Target, an HK97 gp10 family phage protein from Candidatus Accumulibacter: MSSDITVQLQGVEELKRILARVPDKLRRKGLLKALRVSARLVRDDARLAAPVRQTRKINHRPGTVKRAISIRTSKFARRAGDVGVFVSVRPLRGARQKRLGAAGANNPNDPYYWRFLEFGTRKLTARPFLRPASRKLPQVAEAFIVSATDEINRLNTGSE

Starting minibinder, 63 residues: MSKEKRVSLYLFIYQFSVRYVEDDDGDEVVTLYAVRLGDEEDVEERERLRILDELREARREAR

Modelled complex:
């Protein structure tokens, strides 16, 4: 199979025109909202694909990895002057530890093993859930364009 | 160390991209970006120069 698929997307030229006509503050707000909306497609697919039970070695609570999949703002993007969000397995840290217990392999609510599932090990065949979710590019791009257009138009008409 | 697959949509001064990164330590495995390509003036100047080049090429072919 060829490595890339060209996809024609509706609404690109309209979004370009809208972006050119609004202040950058509105651009960044609308783009951030659109990234979050489109990232929901990735998050939801990743949650659907994530293994629910890891049974052989440790007292794992079923669905711990699935429940920890979340959308978070990218600090790397922000520091580079870009806008970005990422989909990841949220580590057991901070306030979540008060609710779910201390991080560690003995805690059945700690999804620490998610990297073994996604990338595999020498003894474990990978069962990726993030990689396939990241490959739904036509649908993600379409959702991004529609949401960005809607949100920037909303922000632009909602203010004077 | 990382694998990336981009969808590249040029959107005025921003470019939409999706990346998958295989990193032993990183949390940002699947990232959706609006990458800033530069200042408005720089992007508009590059577009203006591109349009001028297209016009020059069209004139040469009409000879």
């Amino acid at each position: 199979m060829s490595s890339d698929i060209t996809v024609q997307l509706q609404g690109v030229e309209e979004l370009k025109r809208i972006l050119a006509r609004v202040p950058d503050k509105l651009r960044r707000k609308g783009l951030l909202k659109a990234l979050r909306v489109s990232a929901r497609l990735v998050r939801d697919d990743a949650r659907l694909a994530a293994p629910v039970r890891q049974t052989r070695k440790i007292n794992h609570r079923p669905g711990t990895v699935k429940r920890a999949i979340s959308i978070r703002t990218s600090k790397f993007a922000r520091r580079a002057g870009d806008v970005g969000v990422f989909v990841s397995v949220r580590p057991l840290r901070g306030a979540r530890q008060k609710r779910l217990g201390a991080a560690g392999a003995n805690n059945p609510n700690d999804p620490y093993y998610w990297r073994f599932l996604e990338f595999g090990t020498r003894k474990l065949t990978a069962r990726p859930f993030l990689r396939p979710a990241s490959r739904k590019l036509p649908q993600v791009a379409e959702a991004f364009i529609v949401s960005a257009t809607d949100e920037i138009n909303r922000l632009n008409t909602g203010s004077e | 160390m990382s694998k990336e697959k981009r969808v590249s949509l040029y959107l005025f001064i921003y470019q939409f991209s999706v990346r998958y990164v295989e990193d032993d330590d990183g949390d940002e495995v699947v990232t959706l970006y609006a990458v800033r390509l530069g200042d408005e003036e720089d992007v508009e100047e590059r577009e203006r120069l591109r349009i001028l080049d297209e016009l020059r090429e069209a004139r040469r072919e009409a000879r």

The site combined a target strand (Val83 to Val89) with a hydrophobic helical surface that included Leu15, Leu35, Leu137 and Phe144. Target Trp114, Glu118, Phe119 and Leu130 formed an adjoining patch. The binder had three strands and a helix. Its third strand paired with the target strand, while the first two lay against the helices. All structures and effects described here were computed predictions, and none was tested in the laboratory.

The first design carried Y10D/A34K. Binder Tyr10 had grazed target Val12 and Lys16, while Ala34, in the third strand, had rested on target Leu31 and paired with the Val83 backbone. The combination was predicted to be very harmful, and the starting design remained the parent sequence. No reliable binding mode emerged, perhaps because a long, charged lysine suited the hydrophobic surroundings poorly, although the aspartate may also have contributed.

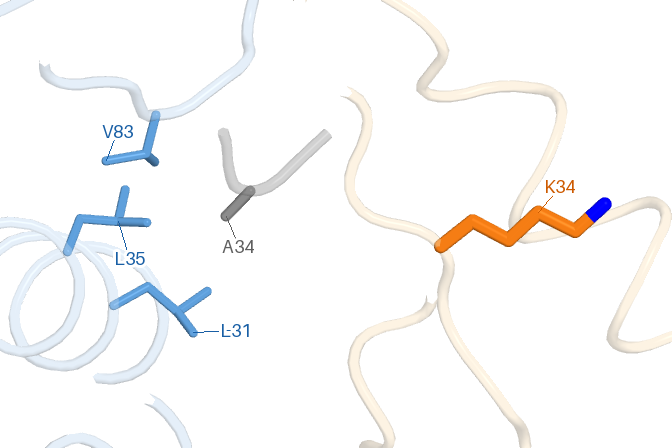
A34K is overlaid on the parent pose near target Leu31, Leu35 and Val83, with the old side chain gray, the new one orange and target residues blue. These views use one predicted model apiece and draw its polar contacts as dashes; the description keeps to bonds found in a majority of the models.

In R6K/Y10N/R50T, neither first-strand Arg6 nor helical Arg50 had made a stable target contact, and Tyr10 had been peripheral. These substitutions were predicted to be very helpful, and the design became the parent sequence. Binder Lys6 formed a salt bridge with target Asp4 and paired with the Ile5 backbone, Thr50 rested on target Ala77, and Asn10 stayed peripheral. The binder also shifted, bringing Lys5 against target Ser134 and Val7 against target Pro138. Better seating of the first strand may explain the gain, but no single substitution could be credited.

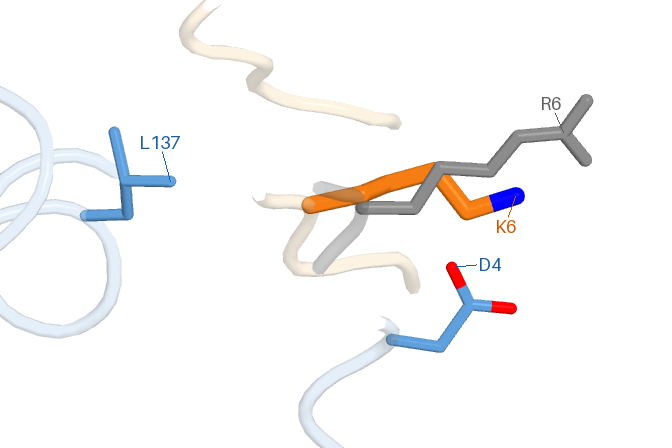
R6K is shown with target Asp4 and Leu137.

E28Q/Y33Q altered the third strand. In the shifted pose, binder Glu28 had lain against target Trp114, Leu130 and the similarly charged Glu118, and Tyr33 against target Gly84. The pair was predicted to be strongly helpful and was carried into the parent sequence. Gln28 kept its neighbours, added target Phe119 and hydrogen-bonded to Glu118, whereas Gln33 only brushed target Leu35, Val83 and Gly84. Replacing a carboxylate with an amide plausibly turned repulsion into attraction, though position 33 may have shared in the effect.

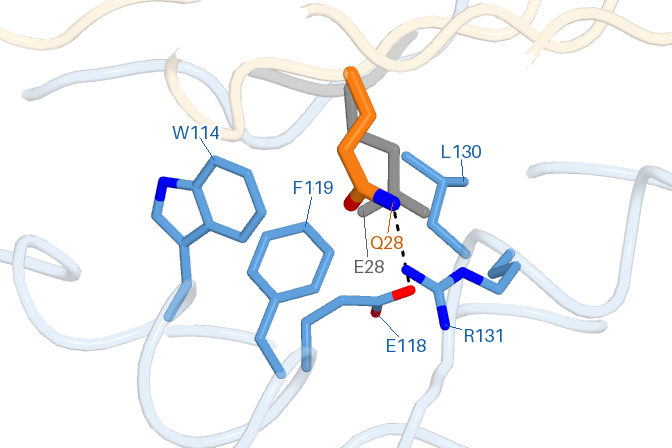
E28Q is shown with target Trp114, Glu118, Phe119, Leu130 and Arg131.

K5T/Y20F replaced two binder residues that had contacted target Ser134, with second-strand Tyr20 also lying against target Arg131. This design was predicted to be very harmful and was discarded. The binder could not be placed with confidence, so the cause remained uncertain. Threonine may have been too short to stand in for lysine.

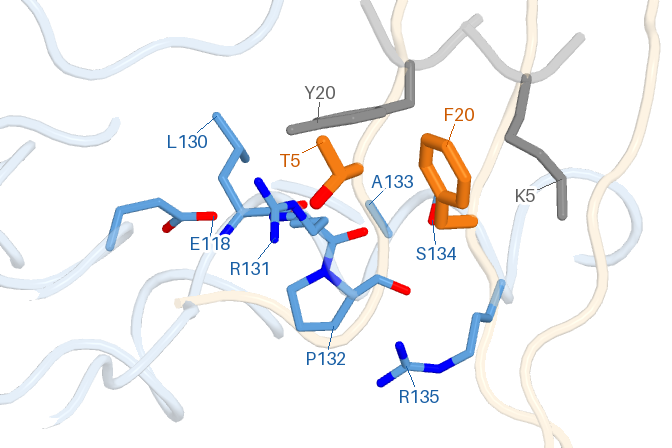
Y20F and K5T are overlaid on the parent pose near target Glu118 and Leu130 to Arg135.

F12G/Y20F/R59K combined the same Tyr20 substitution with two loop changes. Binder Phe12 had covered target Leu19, Ala20 and Arg27, and Arg59 had made a backbone hydrogen bond with target Arg93. The set was predicted to be harmless, leaving the parent sequence in place. Phe20 and Lys59 preserved the earlier contacts. Gly12 only grazed target Lys16, but binder Leu11 and Ile13 reached target Leu19 and Arg27, respectively, possibly compensating for the missing ring.

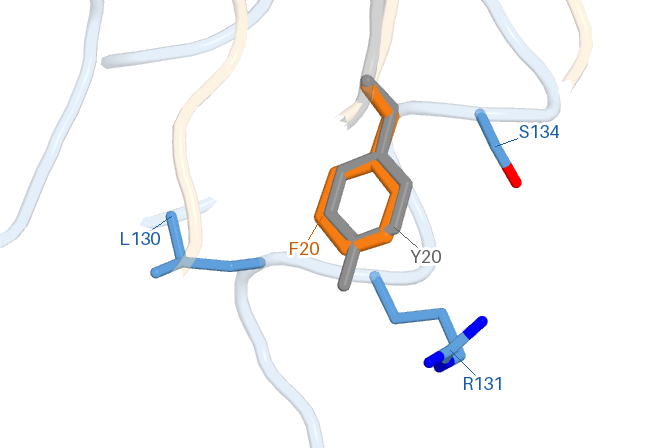
Y20F is shown with target Leu130, Arg131 and Ser134.

Y20F/T50A changed Tyr20 together with helical Thr50, which had lightly touched target Ser74, Phe76 and Ala77. A strongly harmful effect was predicted. No dependable pose was obtained. Because Phe20 had been tolerated once, suspicion fell on the alanine or on the combination, although the faint contacts of Thr50 offered little explanation.

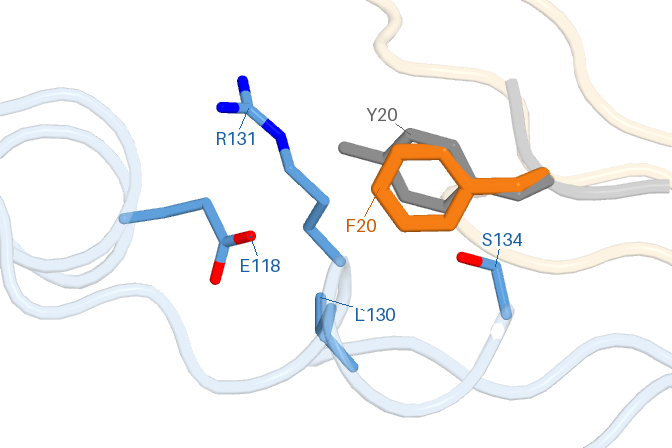
Y20F is shown with target Glu118, Leu130, Arg131 and Ser134.

K5T/L9V/Y20F altered Lys5 and Tyr20, both beside target Ser134, and binder Leu9, which had nestled against target Leu9 and Ile145. Together they were predicted to be very harmful. The complex had no well-defined arrangement, but K5T/Y20F had already behaved this way, so the effect of the shorter valine could not be judged.

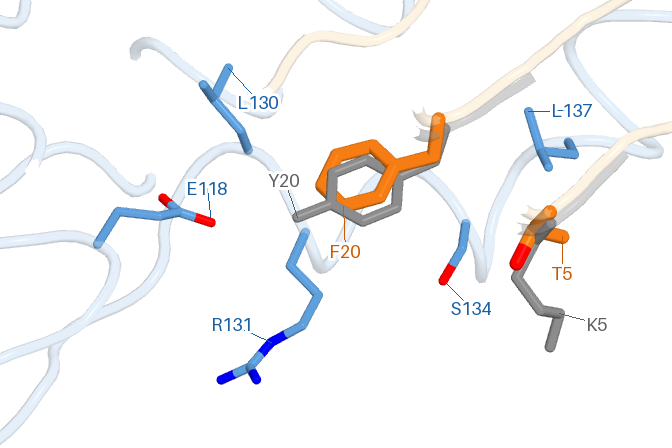
Y20F and K5T are shown with target Glu118, Leu130, Arg131, Ser134 and Leu137.

Q33Y/A58S replaced two lightly engaged binder residues, Gln33 near target Val83 and Gly84, and helical Ala58 near target Ser88, Pro91 and Arg115. The substitutions were predicted to be highly harmful. Yet Tyr33 lay against target Ala77 and Asp82 to Gly84, hydrogen-bonding to Asp82, while Ser58 remained marginal. Binder Glu54 lost its packing against target Ser74, suggesting that the added contacts came at a cost to the seating of the helix.

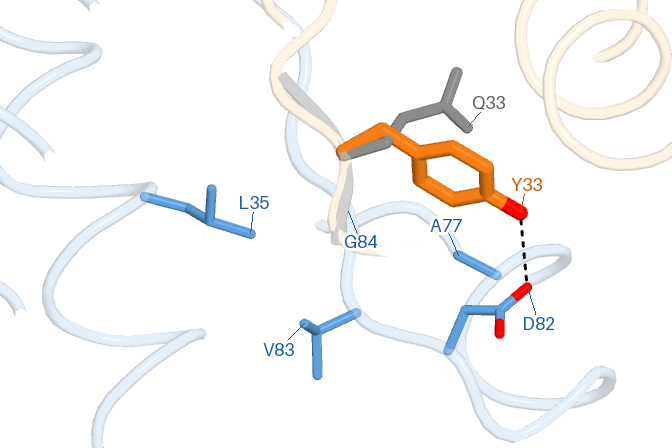
Q33Y is shown with target Leu35, Ala77, Asp82, Val83 and Gly84.

K5L/S8E changed the first strand, where Lys5 had leaned on target Ser134 and Ser8 had lacked a consistent partner. The pair was predicted to be very harmful. Leu5 only skimmed target Ser134 and Leu137, and Glu8 found no stable contact. In the binder helix, Arg46 lost its salt bridge to target Asp82 and Leu49 left target Phe76. The loss may therefore have reflected a wider rearrangement.

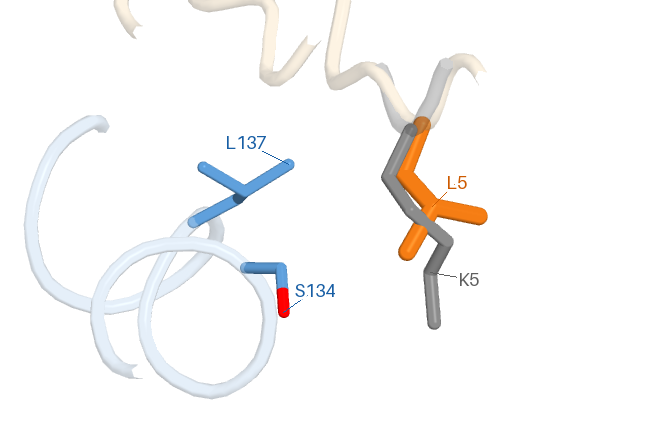
K5L is shown with target Ser134 and Leu137.

Q33Y/T50R restored two starting residues, where Gln33 had brushed the target strand and Thr50 the region around target Phe76. This reversal was predicted to be strongly harmful. Tyr33 nevertheless met target Gly84, and Arg50 lay along target Phe76 and Ala77 and formed a salt bridge with Asp82. Binder Glu54 again lost its packing against target Ser74, making the bulky Tyr33 a plausible common cause.

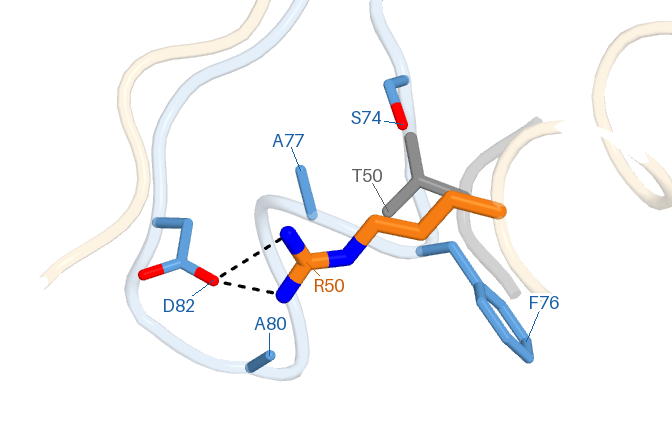
T50R is shown with target Ser74, Phe76, Ala77, Ala80 and Asp82.

In L9I/V35A, binder Leu9 had contacted target Leu9 and Ile145, and third-strand Val35 had contacted target Asp82. The design was predicted to be harmless but was not adopted. Ile9 kept target Ile145 and exchanged target Leu9 for Val12, while Ala35 only just reached Asp82. An equally large hydrophobic residue apparently sufficed at position 9, and the packing of Val35 seemed dispensable.

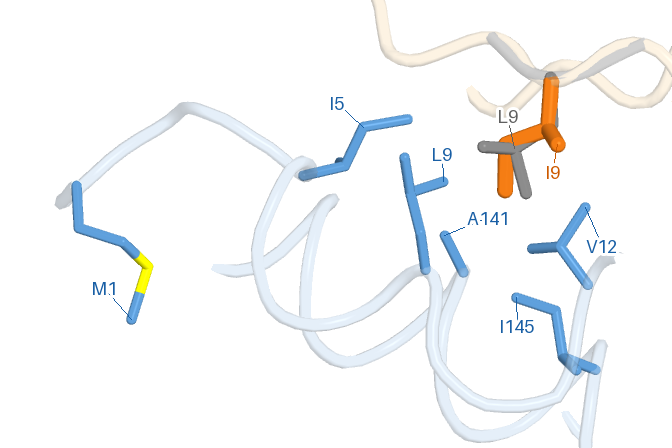
L9I is shown with target Met1, Ile5, Leu9, Val12, Ala141 and Ile145.

Y20F/T31I/R63Q replaced Tyr20, beside target Arg131 and Ser134, Thr31, which had grazed target Val85 and Phe86, and the unengaged terminal Arg63. The prediction was for a very harmful effect. Phe20 kept its contacts, Ile31 settled against target Phe86, and Gln63 remained free. However, binder Glu54 and Glu57 lost hydrogen bonds to target Ser74 and Arg72, respectively. The larger isoleucine may have disturbed the helix, which also rested on Phe86.

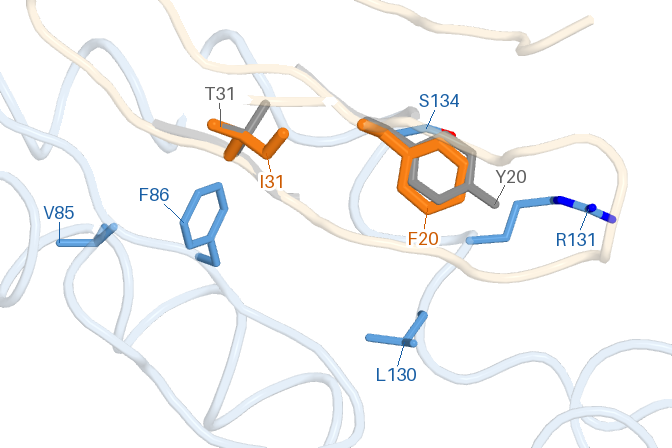
Y20F and T31I are shown with target Val85, Phe86, Leu130, Arg131 and Ser134.

Y20F/D53E/A58L joined the Tyr20 substitution to two in the helix, where Asp53 had rested on target Phe76 and Ala58 had sat loosely near target Pro91. These were predicted to be highly harmful. Neither new helix residue held a target contact, Phe20 retained only target Ser134, and binder Glu22 lost its salt bridge to target Arg131. The interface appeared to loosen in both regions, with no single substitution clearly responsible.

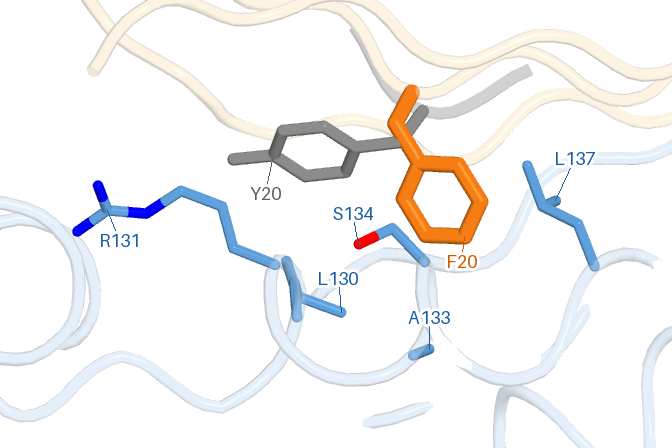
Y20F is shown with target Leu130, Arg131, Ala133, Ser134 and Leu137.

S8T/Q28P changed the unengaged binder Ser8 along with Gln28, the hydrogen-bond partner of target Glu118. The design was predicted to be very harmful. Thr8 made no lasting contact, and Pro28 occupied the same patch as glutamine without the hydrogen bond. The contacts of binder Lys5 with target Ser134 and the salt bridge of Glu22 with target Arg131 also disappeared. Loss of the amide and the backbone constraint of proline, which suits strands poorly, were both likely contributors.

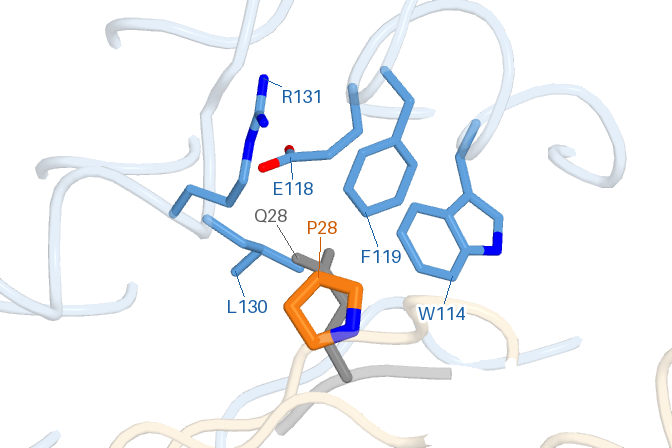
Q28P is shown with target Trp114, Glu118, Phe119, Leu130 and Arg131.

In N10W/F12T/L49W, binder Asn10 had skimmed target Val12 and Lys16, Phe12 had covered target Leu19, Ala20 and Arg27, and helical Leu49 had met target Phe76. The combination was predicted to be strongly harmful. No credible pose was found. Since a design with glycine at position 12 had been tolerated, crowding by the tryptophans seemed a likelier cause than loss of the phenyl ring alone.

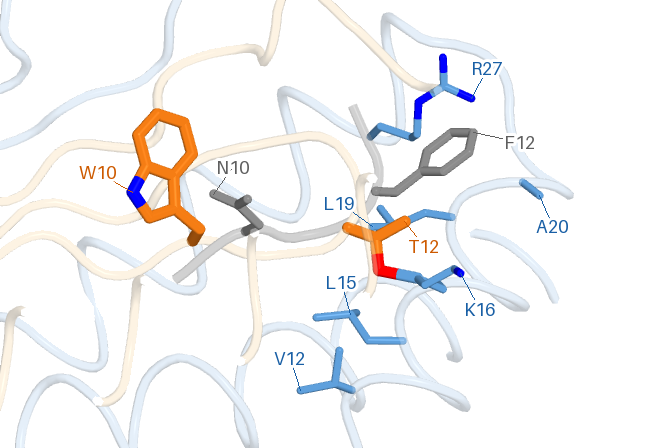
F12T and N10W are shown with target Val12, Leu15, Lys16, Leu19, Ala20 and Arg27.

L11A/Y14S/F16A shortened side chains on the first two strands. Leu11 had contacted target Leu15 and Phe144, and Phe16 had contacted target Leu35, Ala141 and Phe144. Tyr14 had lain on target Arg27 and Leu31 and hydrogen-bonded to Asp24. The truncations were predicted to be very harmful. The binder no longer had a reliable position, probably because much of its hydrophobic contact surface had been removed.

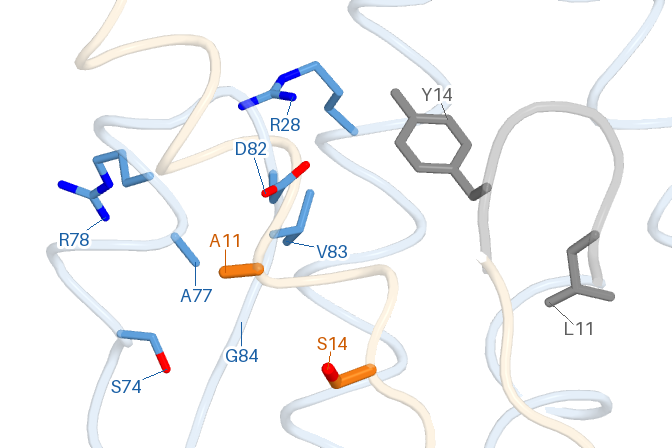
L11A and Y14S are overlaid on the parent pose, with target Arg28, Ser74, Ala77, Arg78 and Asp82 to Gly84 drawn.

I13D/V35A/A58L replaced loop residue Ile13, which had grazed target Asp24 and Arg27, Val35 beside target Asp82, and Ala58 near target Pro91. The set was predicted to be harmless, and the parent sequence was retained. Asp13 formed a salt bridge with target Arg27 but approached the negative Asp24. Ala35 still met Asp82, and Leu58 lay against target Phe86, Ser88 and Pro91, while binder Leu49, Glu54 and Glu57 each lost a contact. The gains and losses presumably offset one another.

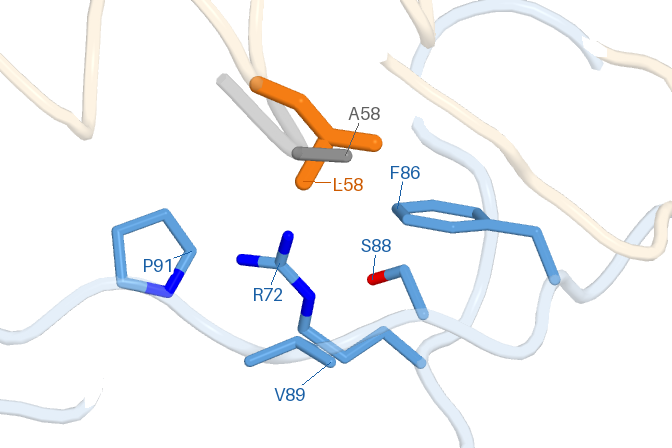
A58L is shown with target Arg72, Phe86, Ser88, Val89 and Pro91.

The best design overall carried R6K/Y10N/E28Q/Y33Q/R50T and was predicted to be far better than the start, with a confidently modelled interface: MSKEKKVSLNLFIYQFSVRYVEDDDGDQVVTLQAVRLGDEEDVEERERLTILDELREARREAR

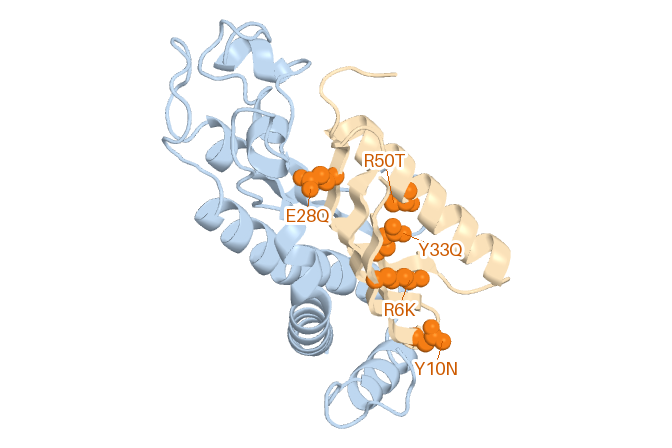
The final complex is shown with the target pale blue, the binder pale orange and the side chains that differ from the start as orange spheres.

Overall, the predictions favored a binder that extended the target sheet, with Val30, Leu32 and a small Ala34 pairing with the backbones of target Val87, Val85 and Val83. Hydrophobic binder residues Val7, Leu9, Leu11, Phe16 and Val18 covered the target helices, and Tyr14 and Arg36 engaged target Asp24. Position 28 appeared best served by a neutral amide able to hydrogen-bond to target Glu118. Complementary charges surrounded this core: binder Glu22, Asp27 and Glu57 met target arginines, while Arg46 and Arg60 met target Asp82 and Asp110.

The predictions also favored keeping Lys5, Gln33 and Thr50, although every substitution was assessed alongside others. Binder positions 9, 12, 13, 35, 58 and 59 tolerated some change, and Y20F was tolerated in one combination but was never part of an improvement. The modelled results argued against an acid or proline at position 28, tyrosine at 33, and joint truncation of Leu11, Tyr14 and Phe16, and more tentatively against lysine at 34 and tryptophan at 10 or 49. Larger side chains that added local contacts brought no predicted benefit when the binder helix lost contacts elsewhere.